The target was a CBS domain-containing protein from Rhodobacterales. Its site ran along a helix near the C-terminus, where exposed hydrophobic side chains lay among charged ones, and continued into a neighbouring patch rich in arginine.

Target sequence: MYVKAVLGAKGFETYTVAPDDSVLTALQLFNDKKIGFAVVKGAGGEPLGGVSEREICKALADPDSAGRQTPVRDVMTTEVVTCAPDDNLIKIMALMTKKRSRHMLVCDAEGLCGVISIGDVVKHRLDEIMREEEELLKYIDGTGYSA

The binder was a 70-residue minibinder with two helices, both lying against this site.

Starting sequence: MSPDEKRELRLLKELYRRLALVAKEFEQNAAVIRAGVKSPKSKRAFFKRKRELDQAIVELREFLAEFERN

Modelled complex:
């Protein structure tokens, strides 16, 4: 069970914002794409960090904030945890827990491949178990295909 | 990470660990059936384990829905 399998199931599309984008821009992206996290990329395409809906909300609760015009770089985390497409899901579950991160950047030799959340991992495992259960039920009922 | 977020993550891990244990027991019972031991007793055990697995799946799914809203 590998990270790349989870990416294949959820999709490889990675949503990004620039460090000078406003948090309003990031929130609009989150609402439009139904996501809660984006990678912050510099002008050269380098991953600088990550920004989440949760962290934006915490930052905006500060009465001294610049509000919706606050630059993403001022609220983003630069301590984004990374993994590889071939990493084992058990390893990344442990790593996300140890690092207290709900998201990880998936990177290979060519750069950023995607983003994975702890929810993505759990959903993928549930789907696998449900498919295995269904296949076995068909075998017991005599309707399953034996390979 | 806030104390509430740490508690939520710990609960998710515990539910996931419990699912893994129940799934392992289900798979072990299924292996007996796949080896050709299809008796009324082994079928009853299979459906008992299936119900246990289905309940664990529902519990984790419901928690995950609440977890991701926060």

Nothing here was measured, and every structure and effect on binding came from a computational prediction.

Round 1 combined the binder mutations L53F and E68W, and predicted affinity rose sharply. Both sat in the second helix. F53 kept the leucine's contact with target I129 and also reached E133, while W68 gave up a salt bridge to target K123 to lie against I118 and G119. The larger rings probably covered more of the target helix, but the pose shifted too, and neither mutation could be credited alone. The double mutant became the parent sequence.

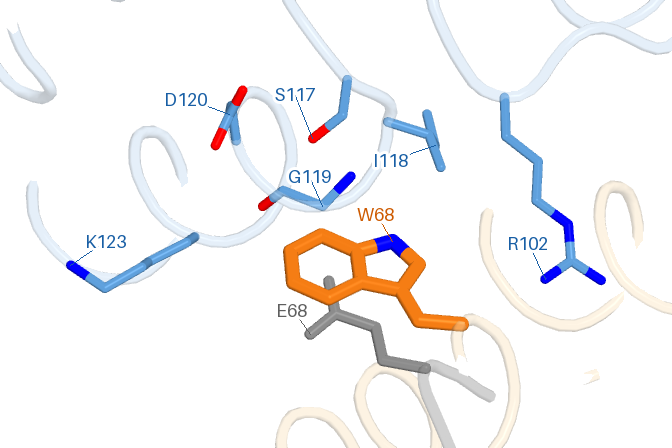
E68W near target I118, G119 and K123, with the old side chain in gray, the new one in orange and target residues in blue. Each close-up shows one of several predicted models, with close polar atoms joined by dashes; some don't hold up in repeat predictions, and the text doesn't count them.

Round 2 tried L19M in the first helix, and predicted binding was essentially unchanged. Leucine had touched target R125 and L126, whereas methionine met M93, V122 and R125. It looked like an even exchange of nonpolar contacts, and the parent kept leucine.

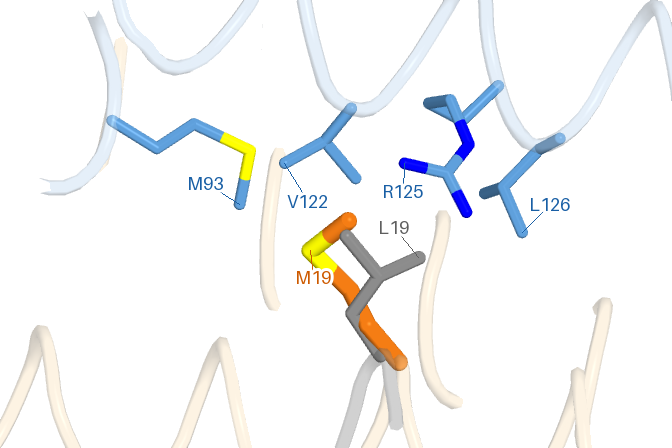
L19M among target M93, V122, R125 and L126.

With R61P in round 3, predicted binding was far weaker. The arginine had rested against target L126 and paired with D127, and the variant could not be placed reliably at all. Proline lacks the backbone NH that a helix needs, so it may have distorted the second helix as well as removing those contacts.

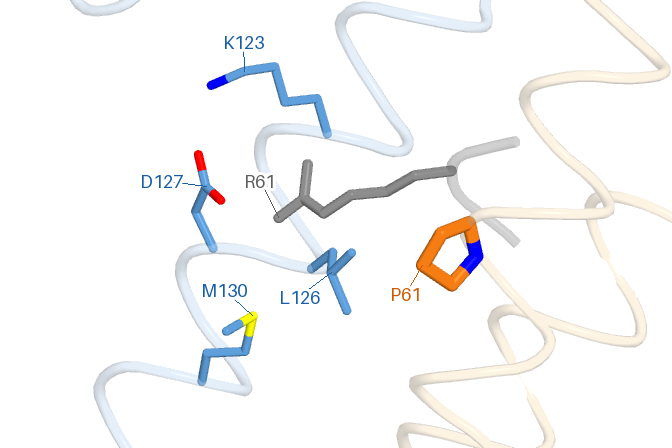
R61P with target K123, L126, D127 and M130.

Round 4 put K50I into the second helix, and predicted affinity fell steeply. The lysine had lain against target L137, but isoleucine only grazed L136, in a different binding pose. A short, branched side chain apparently could not replace the reach or charge of lysine.

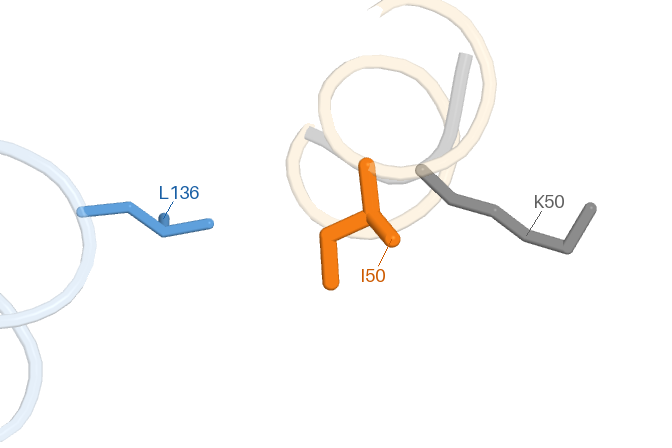
K50I near target L136, with the old binder laid onto the new pose.

In round 5, I33L improved predicted binding. From late in the first helix, isoleucine had contacted target L136 and I140, and leucine added L137. Nearby, binder R34 and K50 gained salt bridges to target E132 and E133, respectively. Moving the branch one carbon outward may have seated this end of the binder better. I33L joined the parent sequence.

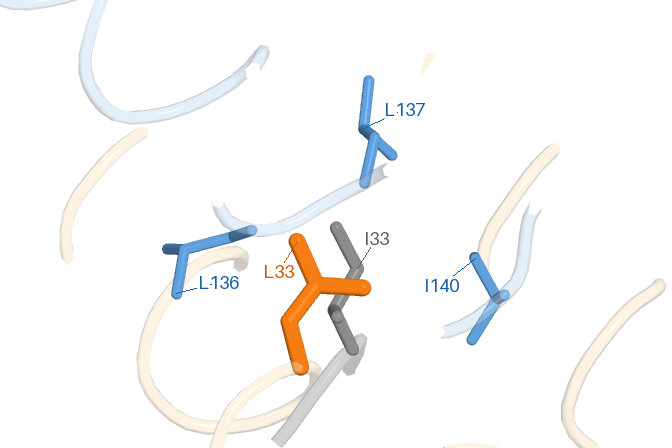
I33L beside target L136, L137 and I140.

Round 6 introduced L11R, which left predicted affinity about where it was. This first-helix leucine had only brushed target R102, and arginine brought a like charge close to it. Binder E8 lost its contact with that residue, while N70 gained a backbone hydrogen bond to target R54. Position 11 was perhaps peripheral enough to tolerate the charge, but the mutation was not kept.

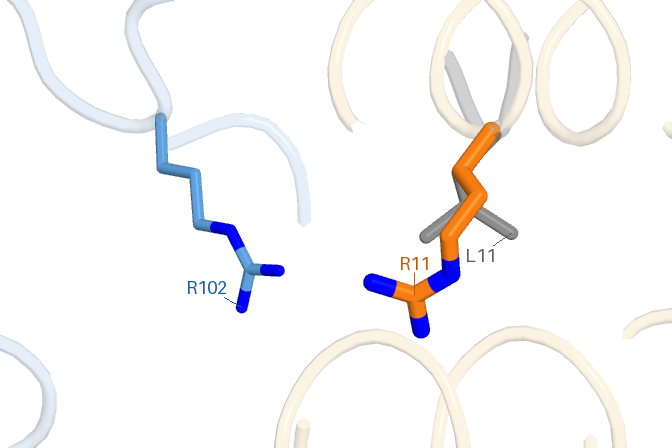
L11R next to target R102.

K50N, in round 7, was expected to reduce affinity greatly. The lysine now both paired with target E133 and leaned on L137, and asparagine scarcely reached either. Together with K50I, this suggested that the position needed length and positive charge, since neither a shorter hydrophobic residue nor a shorter polar one would serve.

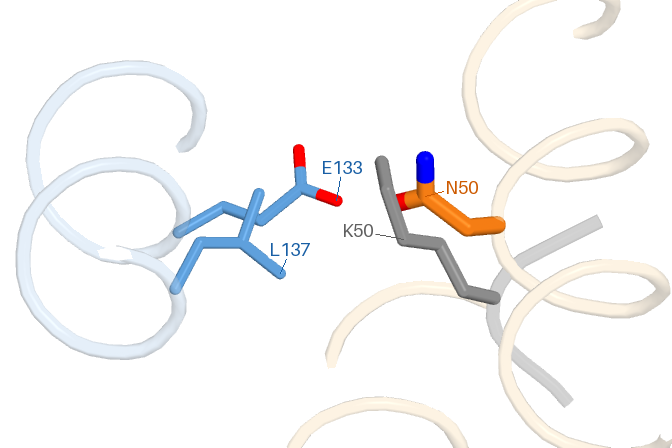
K50N with target E133 and L137.

Round 8 paired L33D with R44L, and predicted binding was much weaker. No reliable pose emerged. Binder L33 had sat against target L136, L137 and I140, whereas R44, in the second helix, had made no consistent contact. A carboxylate facing that hydrophobic cluster was the likelier cause, although the mutations were not separated.

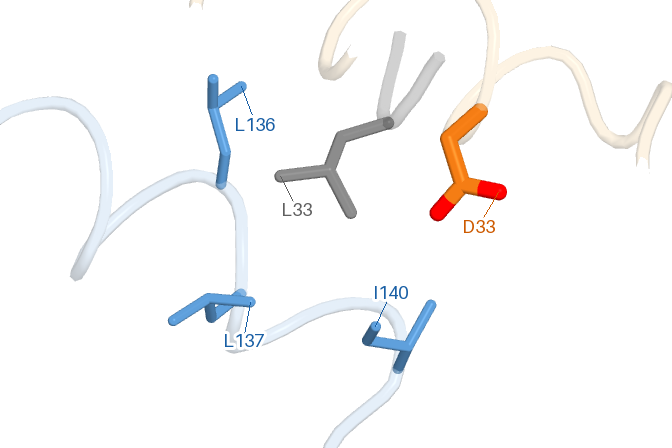
L33D near target L136, L137 and I140, with the variant laid onto the earlier design's pose.

Round 9 made L12N and Y16I in the first helix, with no appreciable change in predicted affinity. L12 had touched target R100; asparagine instead hydrogen-bonded to the backbone of M96 and S101 and contacted T97 and I118. Binder I16 stayed against target M93 and I118 but lost the tyrosine's hydrogen bond to the M93 backbone. Gains and losses may have cancelled, and neither mutation was retained.

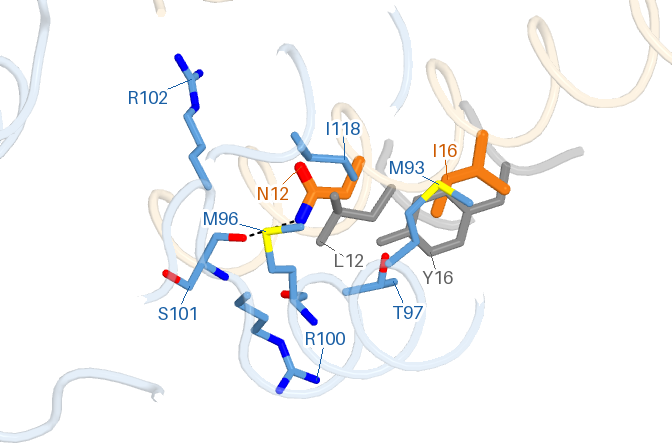
L12N and Y16I among target M93, M96, T97, R100, S101 and I118.

Round 10 tested L12H, and predicted binding was stronger. Histidine kept the contact with target R100, extended to M96, T97 and I118, and hydrogen-bonded to T97. A flat, polar ring plausibly suited this partly polar, partly hydrophobic recess. Although binder R34 lost its salt bridge to target E132, the variant became the parent sequence.

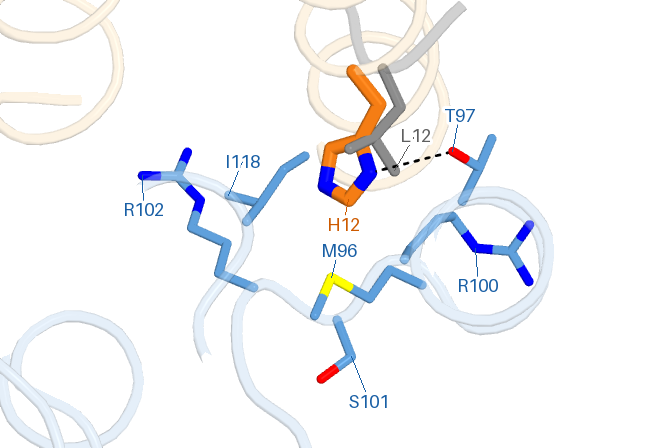
L12H with target M96, T97, R100 and I118.

In round 11, F46S and R61W together lowered predicted affinity. Both were in the second helix. Serine abandoned the phenylalanine's contacts with target L137 and I140, while tryptophan kept the arginine's contact with L126 and added K123. Binder F26, F47 and I57 also lost hydrophobic contacts. Removing F46 was a plausible cause, though R61W could have contributed.

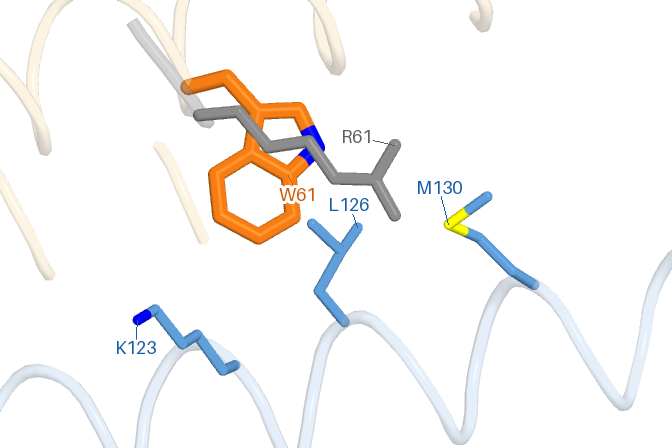
R61W beside target K123, L126 and M130.

Round 12 brought in E8W, and predicted binding was greatly reduced. Early in the first helix, the glutamate had lain along target R100 and formed a salt bridge with R102. Tryptophan touched both arginines but could not balance their charge. Its bulk may also have disturbed the surroundings, because binder H12 lost target R100 and binder W68 lost H103 and S117.

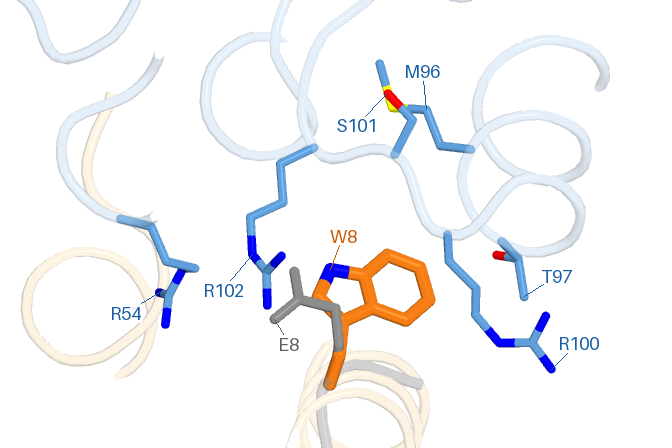
E8W near target R54, R100 and R102.

Predicted affinity held about steady with K43I in round 13. This second-helix lysine had hardly reached target I140, and isoleucine contacted both I140 and Y145. However, binder L33 lost target L137 and binder K50 lost its salt bridge, which may have offset the gain. The parent stayed as it was.

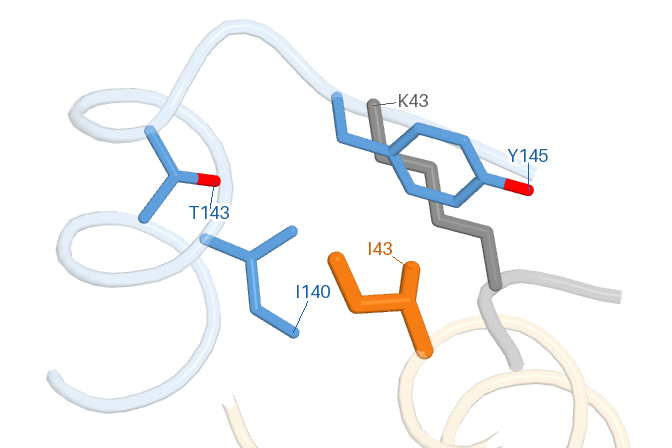
K43I with target I140, T143 and Y145.

Round 14 combined H12I with the reversion L33I, and predicted binding was about the same. I12 retained target T97, R100 and I118 but lost M96 and the hydrogen bond, while I33 let go of target L137. The contacts did not explain why these losses cost so little. The result cautioned against treating the histidine's hydrogen bond as essential, though H12 and L33 remained in the parent.

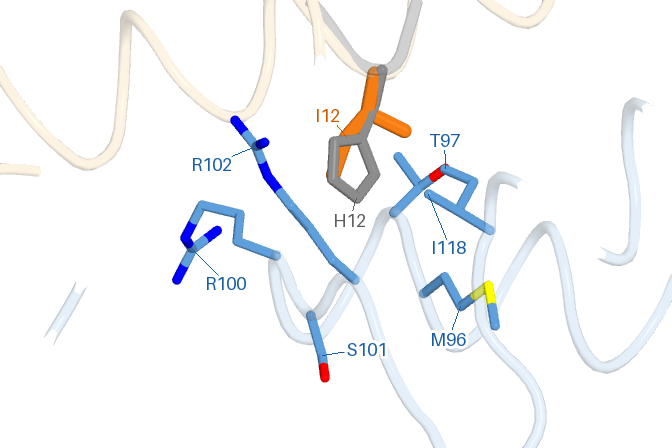
H12I among target M96, T97, R100 and I118.

With E8I in round 15, predicted affinity fell. Isoleucine still touched target R100, but the salt bridge to R102 was gone, and binder F67 came away from target R102 and I118. As with tryptophan, nonpolar contact seemed a poor substitute for negative charge.

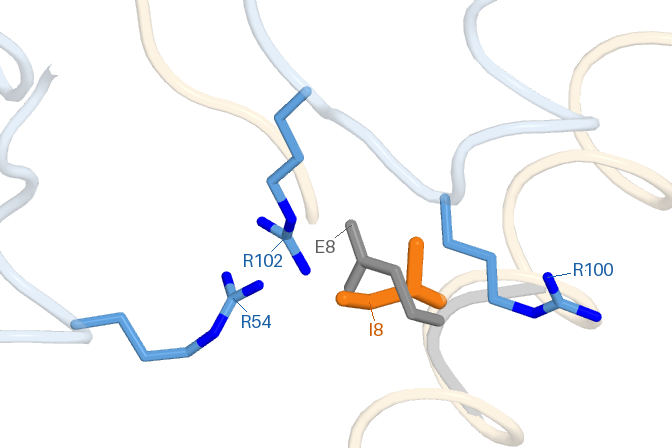
E8I beside target R54, R100 and R102.

Round 16 joined E8Q with A30W, a pair expected to reduce affinity severely. Glutamine contacted target R54 and R100 and replaced the R102 salt bridge with a hydrogen bond. Further along the first helix, W30 pressed against target L136, which alanine had only skimmed, while binder L33 and R34 lost contacts there with L137 and L136, respectively. Both the missing charge and the added bulk could have mattered.

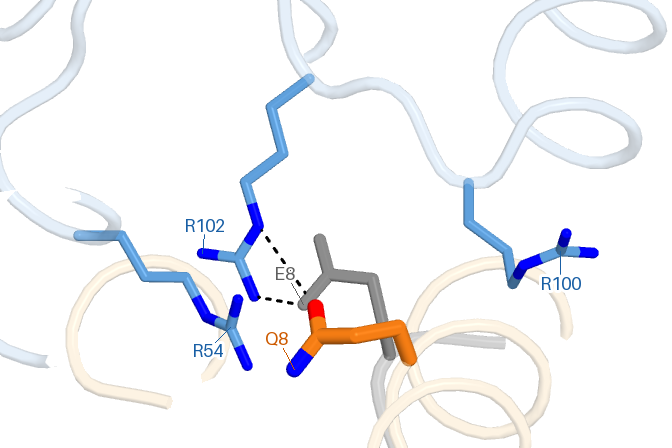
E8Q with target R54, R100 and R102.

Round 17 placed L60S in the second helix, and predicted binding was far weaker. Leucine had covered target V122 and L126, whereas serine made only glancing contact with L126. A small hydroxyl side chain probably left this hydrophobic stretch poorly filled, and a new salt bridge from binder R61 to target D127 did not compensate.

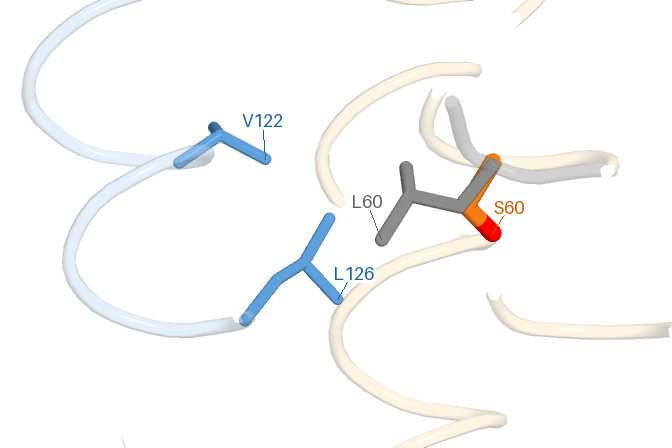
L60S facing target V122 and L126.

In round 18, A30Q reduced predicted binding. Glutamine made fuller contact with target L136 than alanine had, but binder L33 again lost target L137 and binder R34 lost L136. The same losses had accompanied A30W, suggesting that a larger residue here held its neighbours off the target.

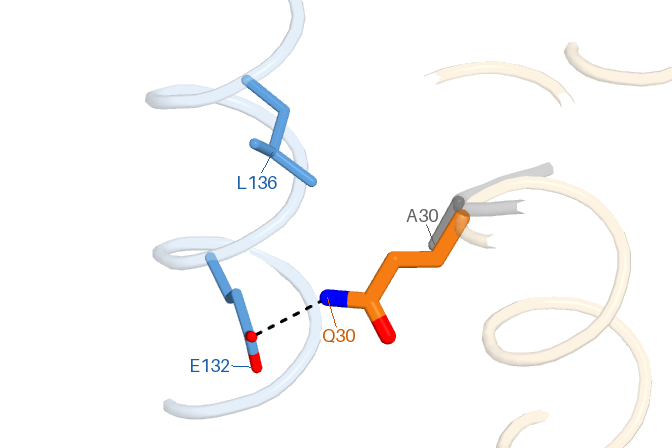
A30Q near target E132 and L136.

The best design was the parent sequence from round 10, carrying L12H, I33L, L53F and E68W. Its interface was modelled with confidence, and its predicted binding was far stronger than that of the starting design.

Final sequence: MSPDEKRELRLHKELYRRLALVAKEFEQNAAVLRAGVKSPKSKRAFFKRKREFDQAIVELREFLAEFWRN

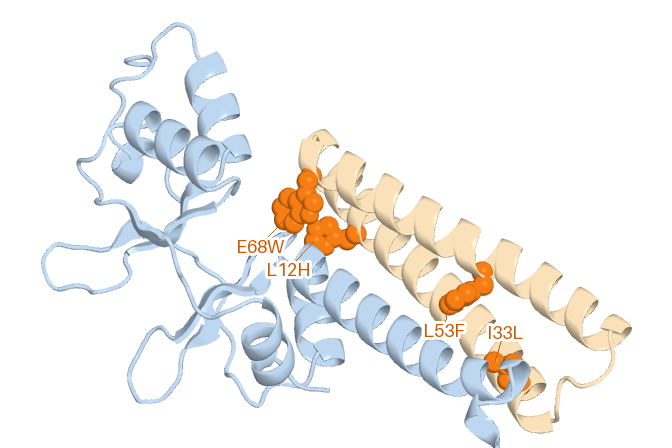
The whole final complex, with the target in pale blue, the binder in pale orange and the side chains that differ from the start as orange spheres.

Overall, the predictions favored a continuous hydrophobic face along the target helix. Binder L33 and F46 covered the region around target L137 and I140, F26 and F53 met I129, and L60 covered V122 and L126. Binder F67 and W68 lay against target R102 and I118, although W68 was only tested together with F53. At binder position 12, histidine did better than leucine beside target T97, and isoleucine was tolerated in a double mutant.

Around that face, the predictions favored complementary charges: glutamate at binder position 8 for target R102, and lysine at position 50 for target E133. They also favored keeping position 30 small. The changes to avoid were neutralizing either charge, putting serine at 60 or proline at 61, and, on the less direct evidence of double mutants, making 33 or 46 polar. Extra contact at a single position tended not to raise predicted affinity when it came at the cost of neighbouring contacts.